# Fitting a nanobody to the helical face of a GYD family protein

A lysine projects from a helix of the target, a bacterial GYD family protein, at a spot where all three binding loops (CDRs) of the starting nanobody meet. Beyond it lie small alanines, a hydrophobic patch and more charged side chains.

Target sequence: MTRYIVLASFTDQGIRAVKDTTKRAAAVREMGARFGVQMKDIYWTLGKYDIVLTVEAQDDASMTAFGLAVGALGNVRTQTLRAFNVDEMQGIIDKMR

Starting nanobody (VHH): QVQLVETGGGLVQPGGSLRLSCTASGFTEDIISERWVRQAPGKGLEWLSGIIIILKVKTYADSVKGRFTISRDNAKNTLYLQMNSLQPDDTAVYFCAARDYSDDSRTGEESFDDYWGQGTQVTVSS

This is the structural model for those sequences.
Amino acid sequence: MTRYIVLASFTDQGIRAVKDTTKRAAAVREMGARFGVQMKDIYWTLGKYDIVLTVEAQDDASMTAFGLAVGALGNVRTQTLRAFNVDEMQGIIDKMR
Amino acid sequence: QVQLVETGGGLVQPGGSLRLSCTASGFTEDIISERWVRQAPGKGLEWLSGIIIILKVKTYADSVKGRFTISRDNAKNTLYLQMNSLQPDDTAVYFCAARDYSDDSRTGEESFDDYWGQGTQVTVSS
């Protein structure tokens, strides 16, 4: 499984129905399973972004398909970061030798 | 609690069509998704199609794409499965199922429950 961090901002549509945001997130989690995507942690945030979540996906293509499907619903716009945990980062550092 | 009742099954000739209905009653406001599943004689459950209600997302198993159409009337709390071009191997008991979502406002704890109907028989035979 490949790890990602997703930074999301509400669209106008998304913020106008913000009372539904936790129910929408639960529904999107269910949708993600059909793409081989697991939503892990989710937080609603103050500041530049409205939602930050961690995601694991089969591969980049699965994550991209999920991201496009979510965006097409019109409630959020997202920026996605490929993420590395400590063990993965240590393996990357080893390549610098 | 949520109760689901399927209707619309019956006997149909090969190549025919049926429309199944599944009406939800009880505490339905927290239902997030619904699906159709079938069980042919002597076989396990086969997922056919689903809808994620609040997102209006519909999905289909490859075995039924192009022949089956899922839809929902939100005012009637009724899920439909339009089945076209039916063949003898579509013979099965057809179930609807729903999944709800809730969180405890006091603790923030999330919960999911599944509800199933009793099923309706579809028989495709000459």

Every structure here is predicted and every binding outcome is computed, with nothing measured. Residues are numbered sequentially along each chain, without an antibody numbering scheme.

That lysine is the target's Lys23, and it forms a hydrogen bond to the backbone of the binder's Glu29 in CDR1. In the same loop, Ile32 rests on target Lys23 and Ala26, and Ser33 hydrogen-bonds to target Glu30. CDR2 lays Ile52, Ile54 and Leu55 along the helix, CDR3 contributes Tyr101 and Phe112, and framework Trp47 meets target Arg34.

Each candidate carries mutations in the binder and is compared with the incumbent, the best design so far.

## CDR1 against the target's Lys23 and Glu30

Bottom line on D30N: predicted binding is about the same. The binder's Asp30 only grazes target Lys23, as does asparagine, so the charge seems to matter little in this design. The start remains the incumbent.

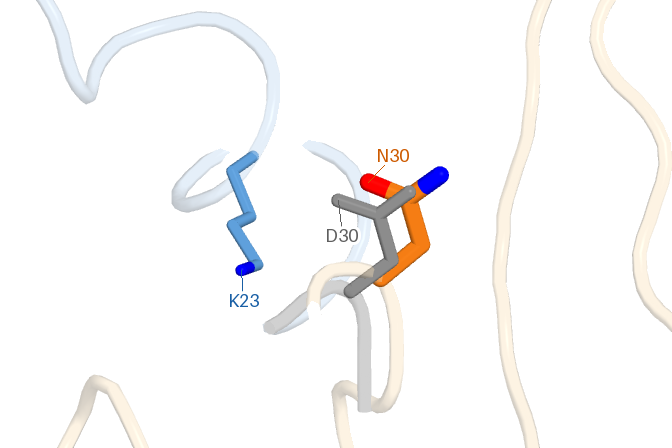
D30N beside target Lys23, with the old side chain in gray, the new one in orange and the target in blue. Here and below, any dashes link polar atoms that lie close in one sampled model; the text follows the consensus of the predictions, so the two can differ.

S33K is predicted to weaken binding sharply. Serine's small hydroxyl bonds to target Glu30, whereas the lysine variant has no reliable docked arrangement. Lysine opposite glutamate sounds attractive, but a long side chain may not fit where a short one already reaches.

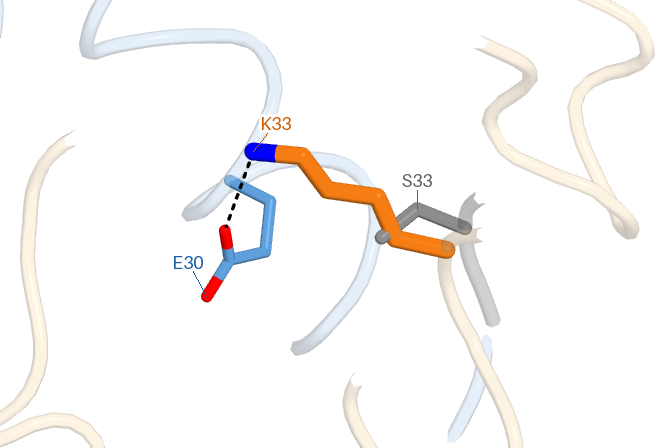
S33K beside target Glu30.

For E29Q+S33K, the computed outlook is strongly negative. The binder cannot be placed with confidence, so neither the backbone bond to target Lys23 nor the bond to Glu30 can be assessed. S33K fares similarly alone, which leaves the effect of E29Q unknown.

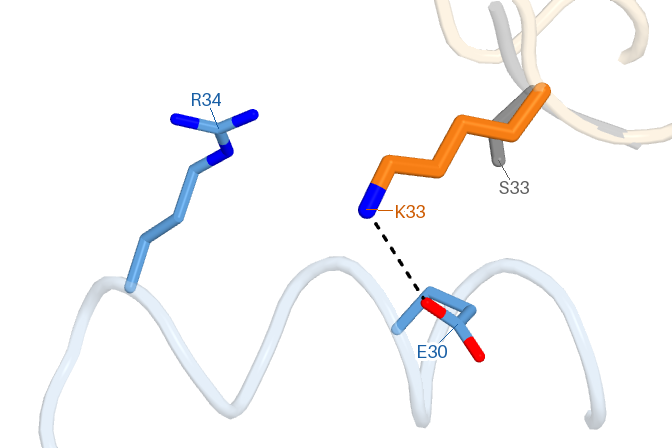
S33K with target Glu30 and Arg34.

## Around the middle of the helix

Bottom line on I52R+F112M: far poorer predicted binding. The binder's Ile52 lies across target Ala27, Glu30 and Met31, and its Phe112 covers target Ala26. The mutant's position is uncertain. Putting a charge into a hydrophobic contact is plausibly costly, though either mutation could be responsible.

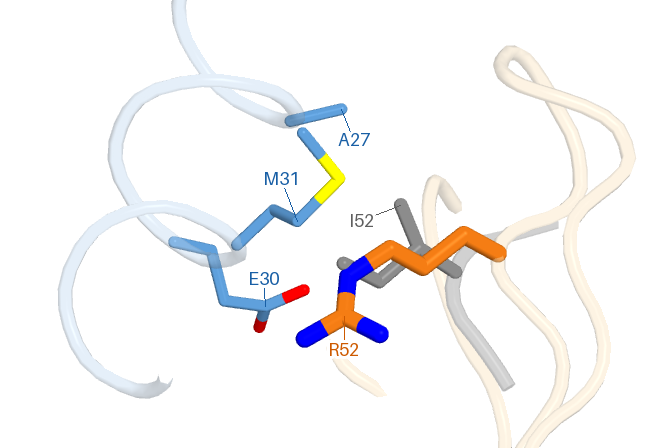
I52R with target Ala27, Glu30 and Met31.

S33N weakens modelled binding. Asparagine can form hydrogen bonds, yet no dependable pose shows it taking over serine's bond to target Glu30. Together with the lysine result, this suggests that the position needs a small side chain.

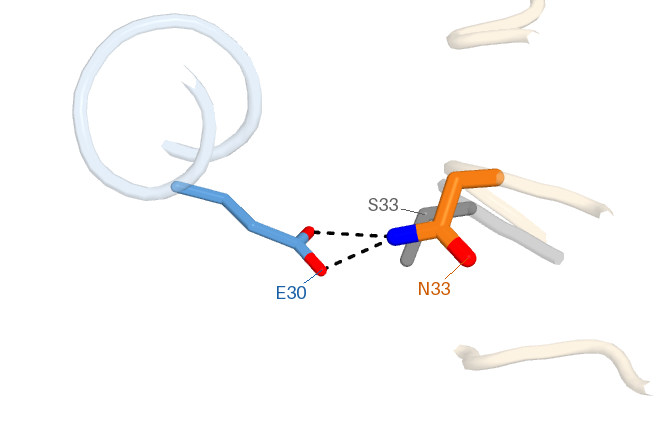
S33N beside target Glu30.

The predicted outlook for D30Y+L55W is much worse. The binder's Leu55 nestles among target Ala27, Val28, Met31 and Leu73, while its Asp30 is peripheral. With both enlarged, the docking becomes unreliable. Tryptophan may overfill the patch, but this pair does not isolate it.

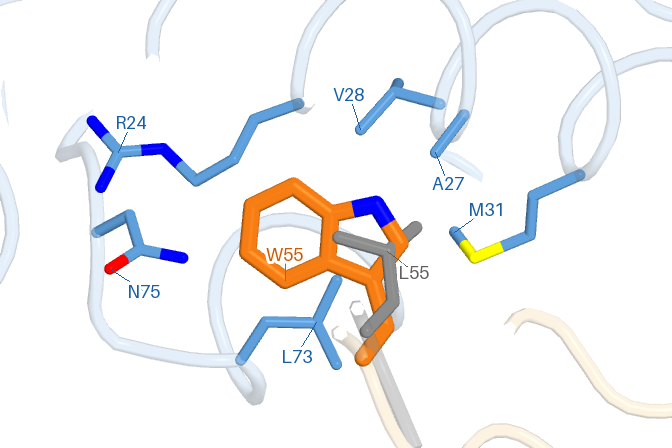
L55W laid onto the earlier design's pose, with target Arg24, Ala27, Val28, Met31, Leu73 and Asn75.

## CDR3 beside the target's Ala26

Bottom line on Y101F: expected binding is essentially unaffected. Tyrosine touches target Thr22, Lys23 and Ala26, while phenylalanine touches Ala26 and Arg29. The binder's Phe112 also moves from target Ala26 to Arg29, and its Glu110 gains a salt bridge to that arginine. The exchanges appear to balance, and the mutation is not kept.

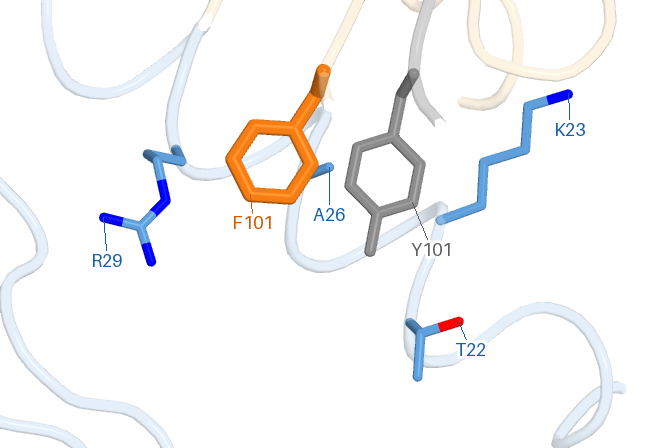
Y101F with target Thr22, Lys23, Ala26 and Arg29.

D100T strengthens predicted binding and joins the incumbent. Neither aspartate nor threonine keeps a steady hold on the target, so contacts do not explain the gain. An effect on the shape or charge of CDR3 is possible.

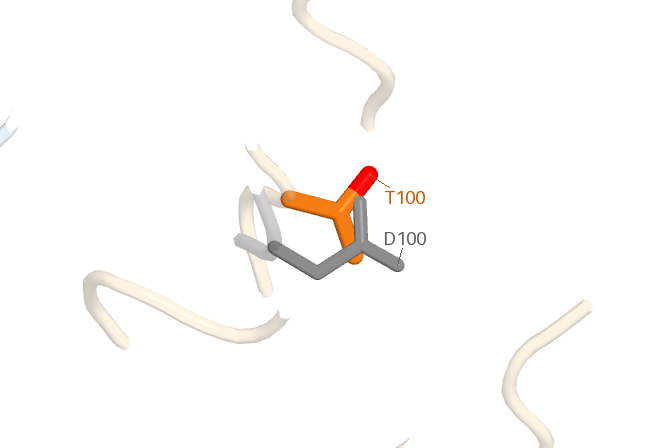
D100T, with no target residue near enough to draw.

## CDR2 from the hydrophobic patch to the target's Arg34

For L55M+F112P, the computed outlook is strongly negative. The incumbent's contacts with the hydrophobic patch and target Ala26 give way to an uncertain placement. Methionine is more flexible than leucine, and proline restricts the backbone, so either could contribute.

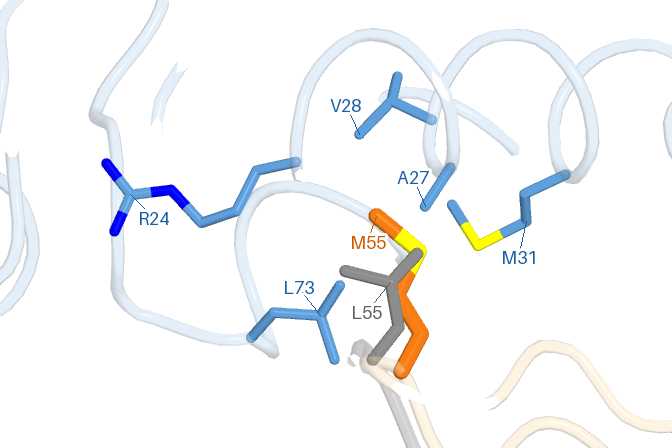
L55M with target Arg24, Ala27, Val28, Met31 and Leu73.

Bottom line on T59E+F112S: little change in predicted binding, and the incumbent stays. The binder's Thr59 leans on target Arg34, and glutamate keeps that contact while adding a salt bridge. Binder Arg99 also pairs with target Glu30, but serine at 112 gives up target Ala26. The new charge pairs may offset the lost packing.

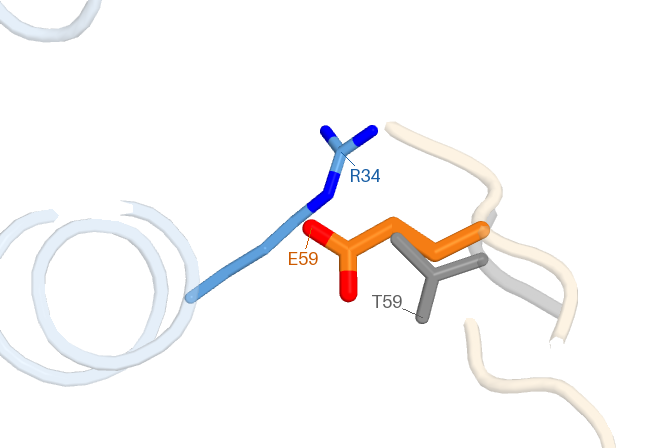
T59E beside target Arg34.

L55Y is expected to weaken binding. Tyrosine reaches target Arg24 and hydrogen-bonds to Asn75, but leaves Met31. Elsewhere, binder Tyr101 gains target Thr22 and binder Ile54 loses target Lys23. An extra hydrogen bond apparently does not make up for the altered fit of CDR2.

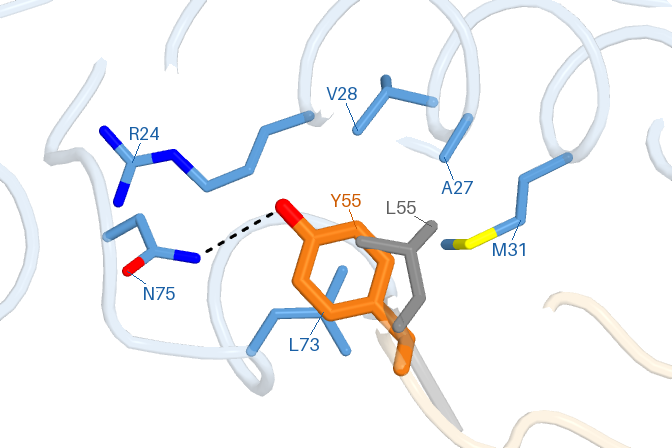
L55Y with target Arg24, Ala27, Val28, Met31, Leu73 and Asn75.

## Along the target's Ala26 and Ala27

The predicted outlook for I32L+T59N is positive, and both mutations join D100T in the incumbent. Where isoleucine meets target Lys23 and Ala26, leucine covers Ala26 and Ala27, whose methyl groups suit an aliphatic partner. Asparagine at 59 keeps threonine's contact with target Arg34 and adds a hydrogen bond to it. Neither mutation can be credited separately.

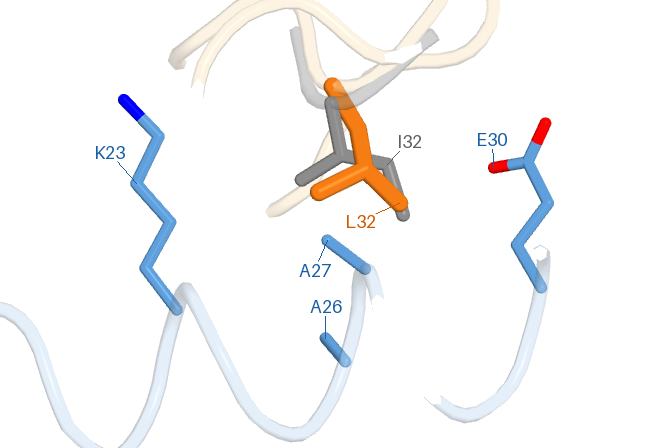
I32L with target Lys23, Ala26, Ala27 and Glu30.

Bottom line on L32W+Y101W: much poorer modelled binding. The binder's Leu32 and Tyr101 both touch target Ala26, and the double mutant finds no convincing position. Two large rings may crowd the same stretch of helix.

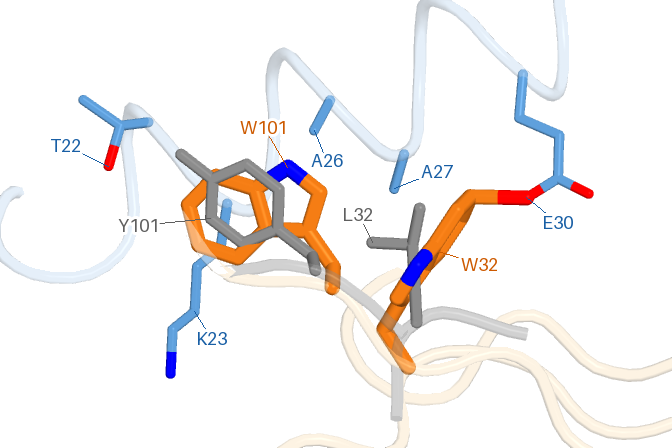
L32W+Y101W with target Thr22, Lys23, Ala26, Ala27 and Glu30.

## The loops surrounding the target's Lys23

D30W+I54R greatly weakens predicted binding. In this incumbent, binder Asp30 lies against target Lys23 and forms a salt bridge with it, while binder Ile54 touches target Asp20, Lys23 and Arg24. The mutant cannot be reliably docked. Removing an acid and adding a base near positive residues may both be unfavorable.

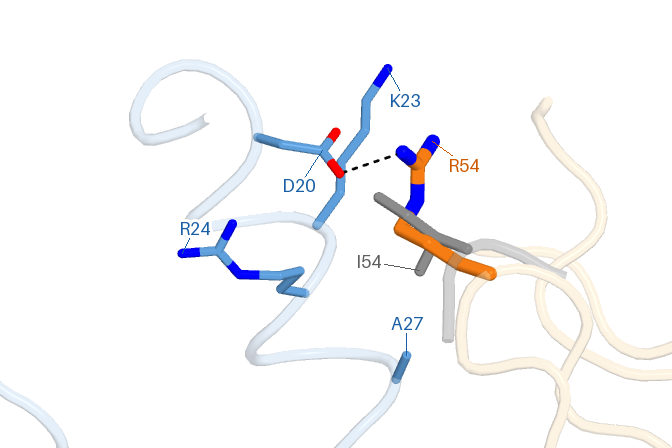
I54R with target Asp20, Lys23, Arg24 and Ala27.

For D30L, the computed outlook is strongly negative. Leucine cannot form the salt bridge to target Lys23, and no trustworthy pose emerges. The neutral D30N result comes from a design without that bridge, so the position may need polarity in general, or a charge in this particular setting.

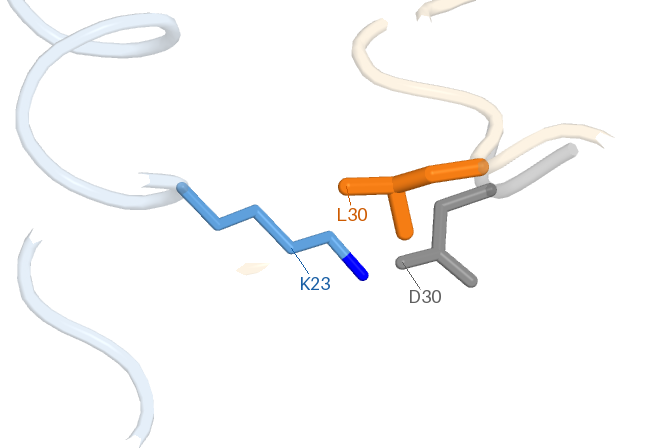
D30L laid onto the earlier design's pose, beside target Lys23.

Bottom line on L55Y in the current incumbent: far poorer predicted binding. Leucine here touches target Ala27, Val28 and Leu73. Tyrosine again reaches Arg24 and bonds to Asn75, but loses Val28. Binder Tyr101 gains a hydrogen bond to target Thr22, while binder Ile54 loses target Asp20 and Arg24. In both settings, the larger ring seems to unsettle its neighbor.

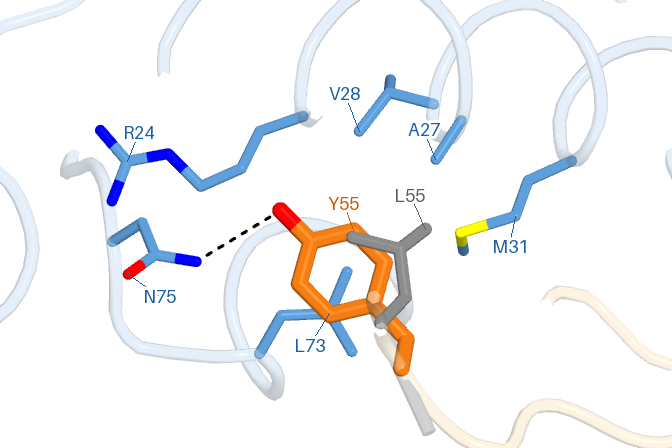
L55Y among target Arg24, Ala27, Val28, Met31, Leu73 and Asn75.

I54W+Y101W is predicted to weaken binding severely. At binder position 54, tryptophan keeps target Asp20 and Lys23 but loses Arg24. At 101, it adds target Thr22 to Lys23 and Ala26. Binder Glu110 gains a salt bridge to target Arg29, and binder Phe112 leaves target Ala26. These modest shifts do not readily explain so large a drop.

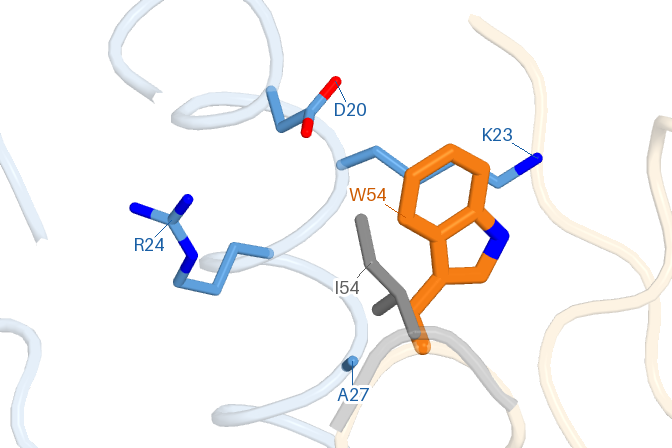
I54W with target Asp20, Lys23, Arg24 and Ala27.

The modelled outlook for I54Y is much worse. Tyrosine keeps target Lys23 but loses Asp20 and Arg24. Packing also disappears between binder Ile52 and target Glu30, and between binder Trp47 and Asn59 and target Arg34. Although binder Glu110 and Phe112 gain contacts with target Arg29, the pattern suggests that a bulky residue at 54 displaces much of the binding face.

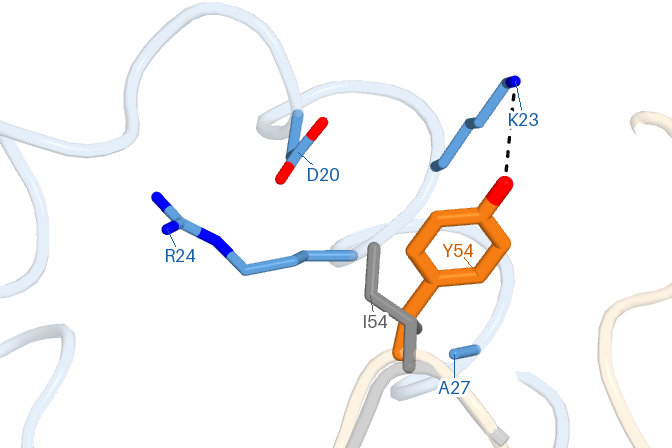
I54Y with target Asp20, Lys23, Arg24 and Ala27.

## CDR3 near the target's Thr22

Bottom line on D103V: improved predicted binding, and the mutation is kept. Aspartate has no lasting target contact, and valine just brushes target Thr22. Binder Glu110 gains its salt bridge to target Arg29, while binder Ile54 loses target Arg24. That bridge also appears in neutral and poorer candidates, so it is an incomplete explanation. Removing a charge from an acidic loop may help.

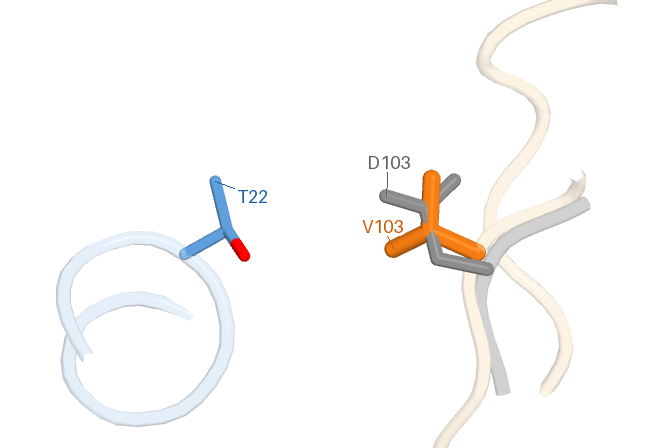
D103V beside target Thr22.

## The whole interface

The best design overall carries I32L+T59N+D100T+D103V. Its predicted binding is far better than that of the start, and its interface is modelled with moderate confidence.

Final sequence: QVQLVETGGGLVQPGGSLRLSCTASGFTEDILSERWVRQAPGKGLEWLSGIIIILKVKNYADSVKGRFTISRDNAKNTLYLQMNSLQPDDTAVYFCAARTYSVDSRTGEESFDDYWGQGTQVTVSS

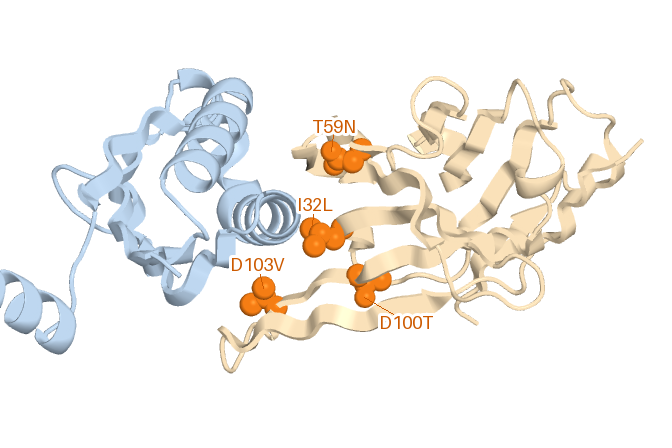
The final complex, with the target in pale blue, the binder in pale orange and the side chains that differ from the start as orange spheres.

The predictions favor a binder that covers this helix with medium-sized aliphatic side chains. Binder Leu32 sits over target Ala26 and Ala27, and binder Ile54 meets target Asp20 and Lys23. The binder's Ile52, Leu55 and Val57 share the patch formed by target Ala27, Val28, Met31 and Leu73. Its aromatic Tyr101 and Phe112 meet target Ala26, with phenylalanine tolerated at 101 in the starting design.

Around this core, they favor matched polar partners: aspartate at binder position 30 for target Lys23, a small serine at 33 for target Glu30, and glutamate at 110 for target Arg29. Binder Asn59 and Trp47 together hold target Arg34. At positions 100 and 103 of CDR3, uncharged threonine and valine are preferred to aspartate despite little direct contact.

The clearest things to avoid are longer side chains at binder position 33, a hydrophobic replacement at 30, and aromatic bulk at 54 or 55. Arginine at 52 or 54 and tryptophan at 32 or 101 are also suspect, though they appear only in pairs of mutations. A new hydrogen bond or salt bridge is not expected to compensate for disturbing the close fit of CDR2.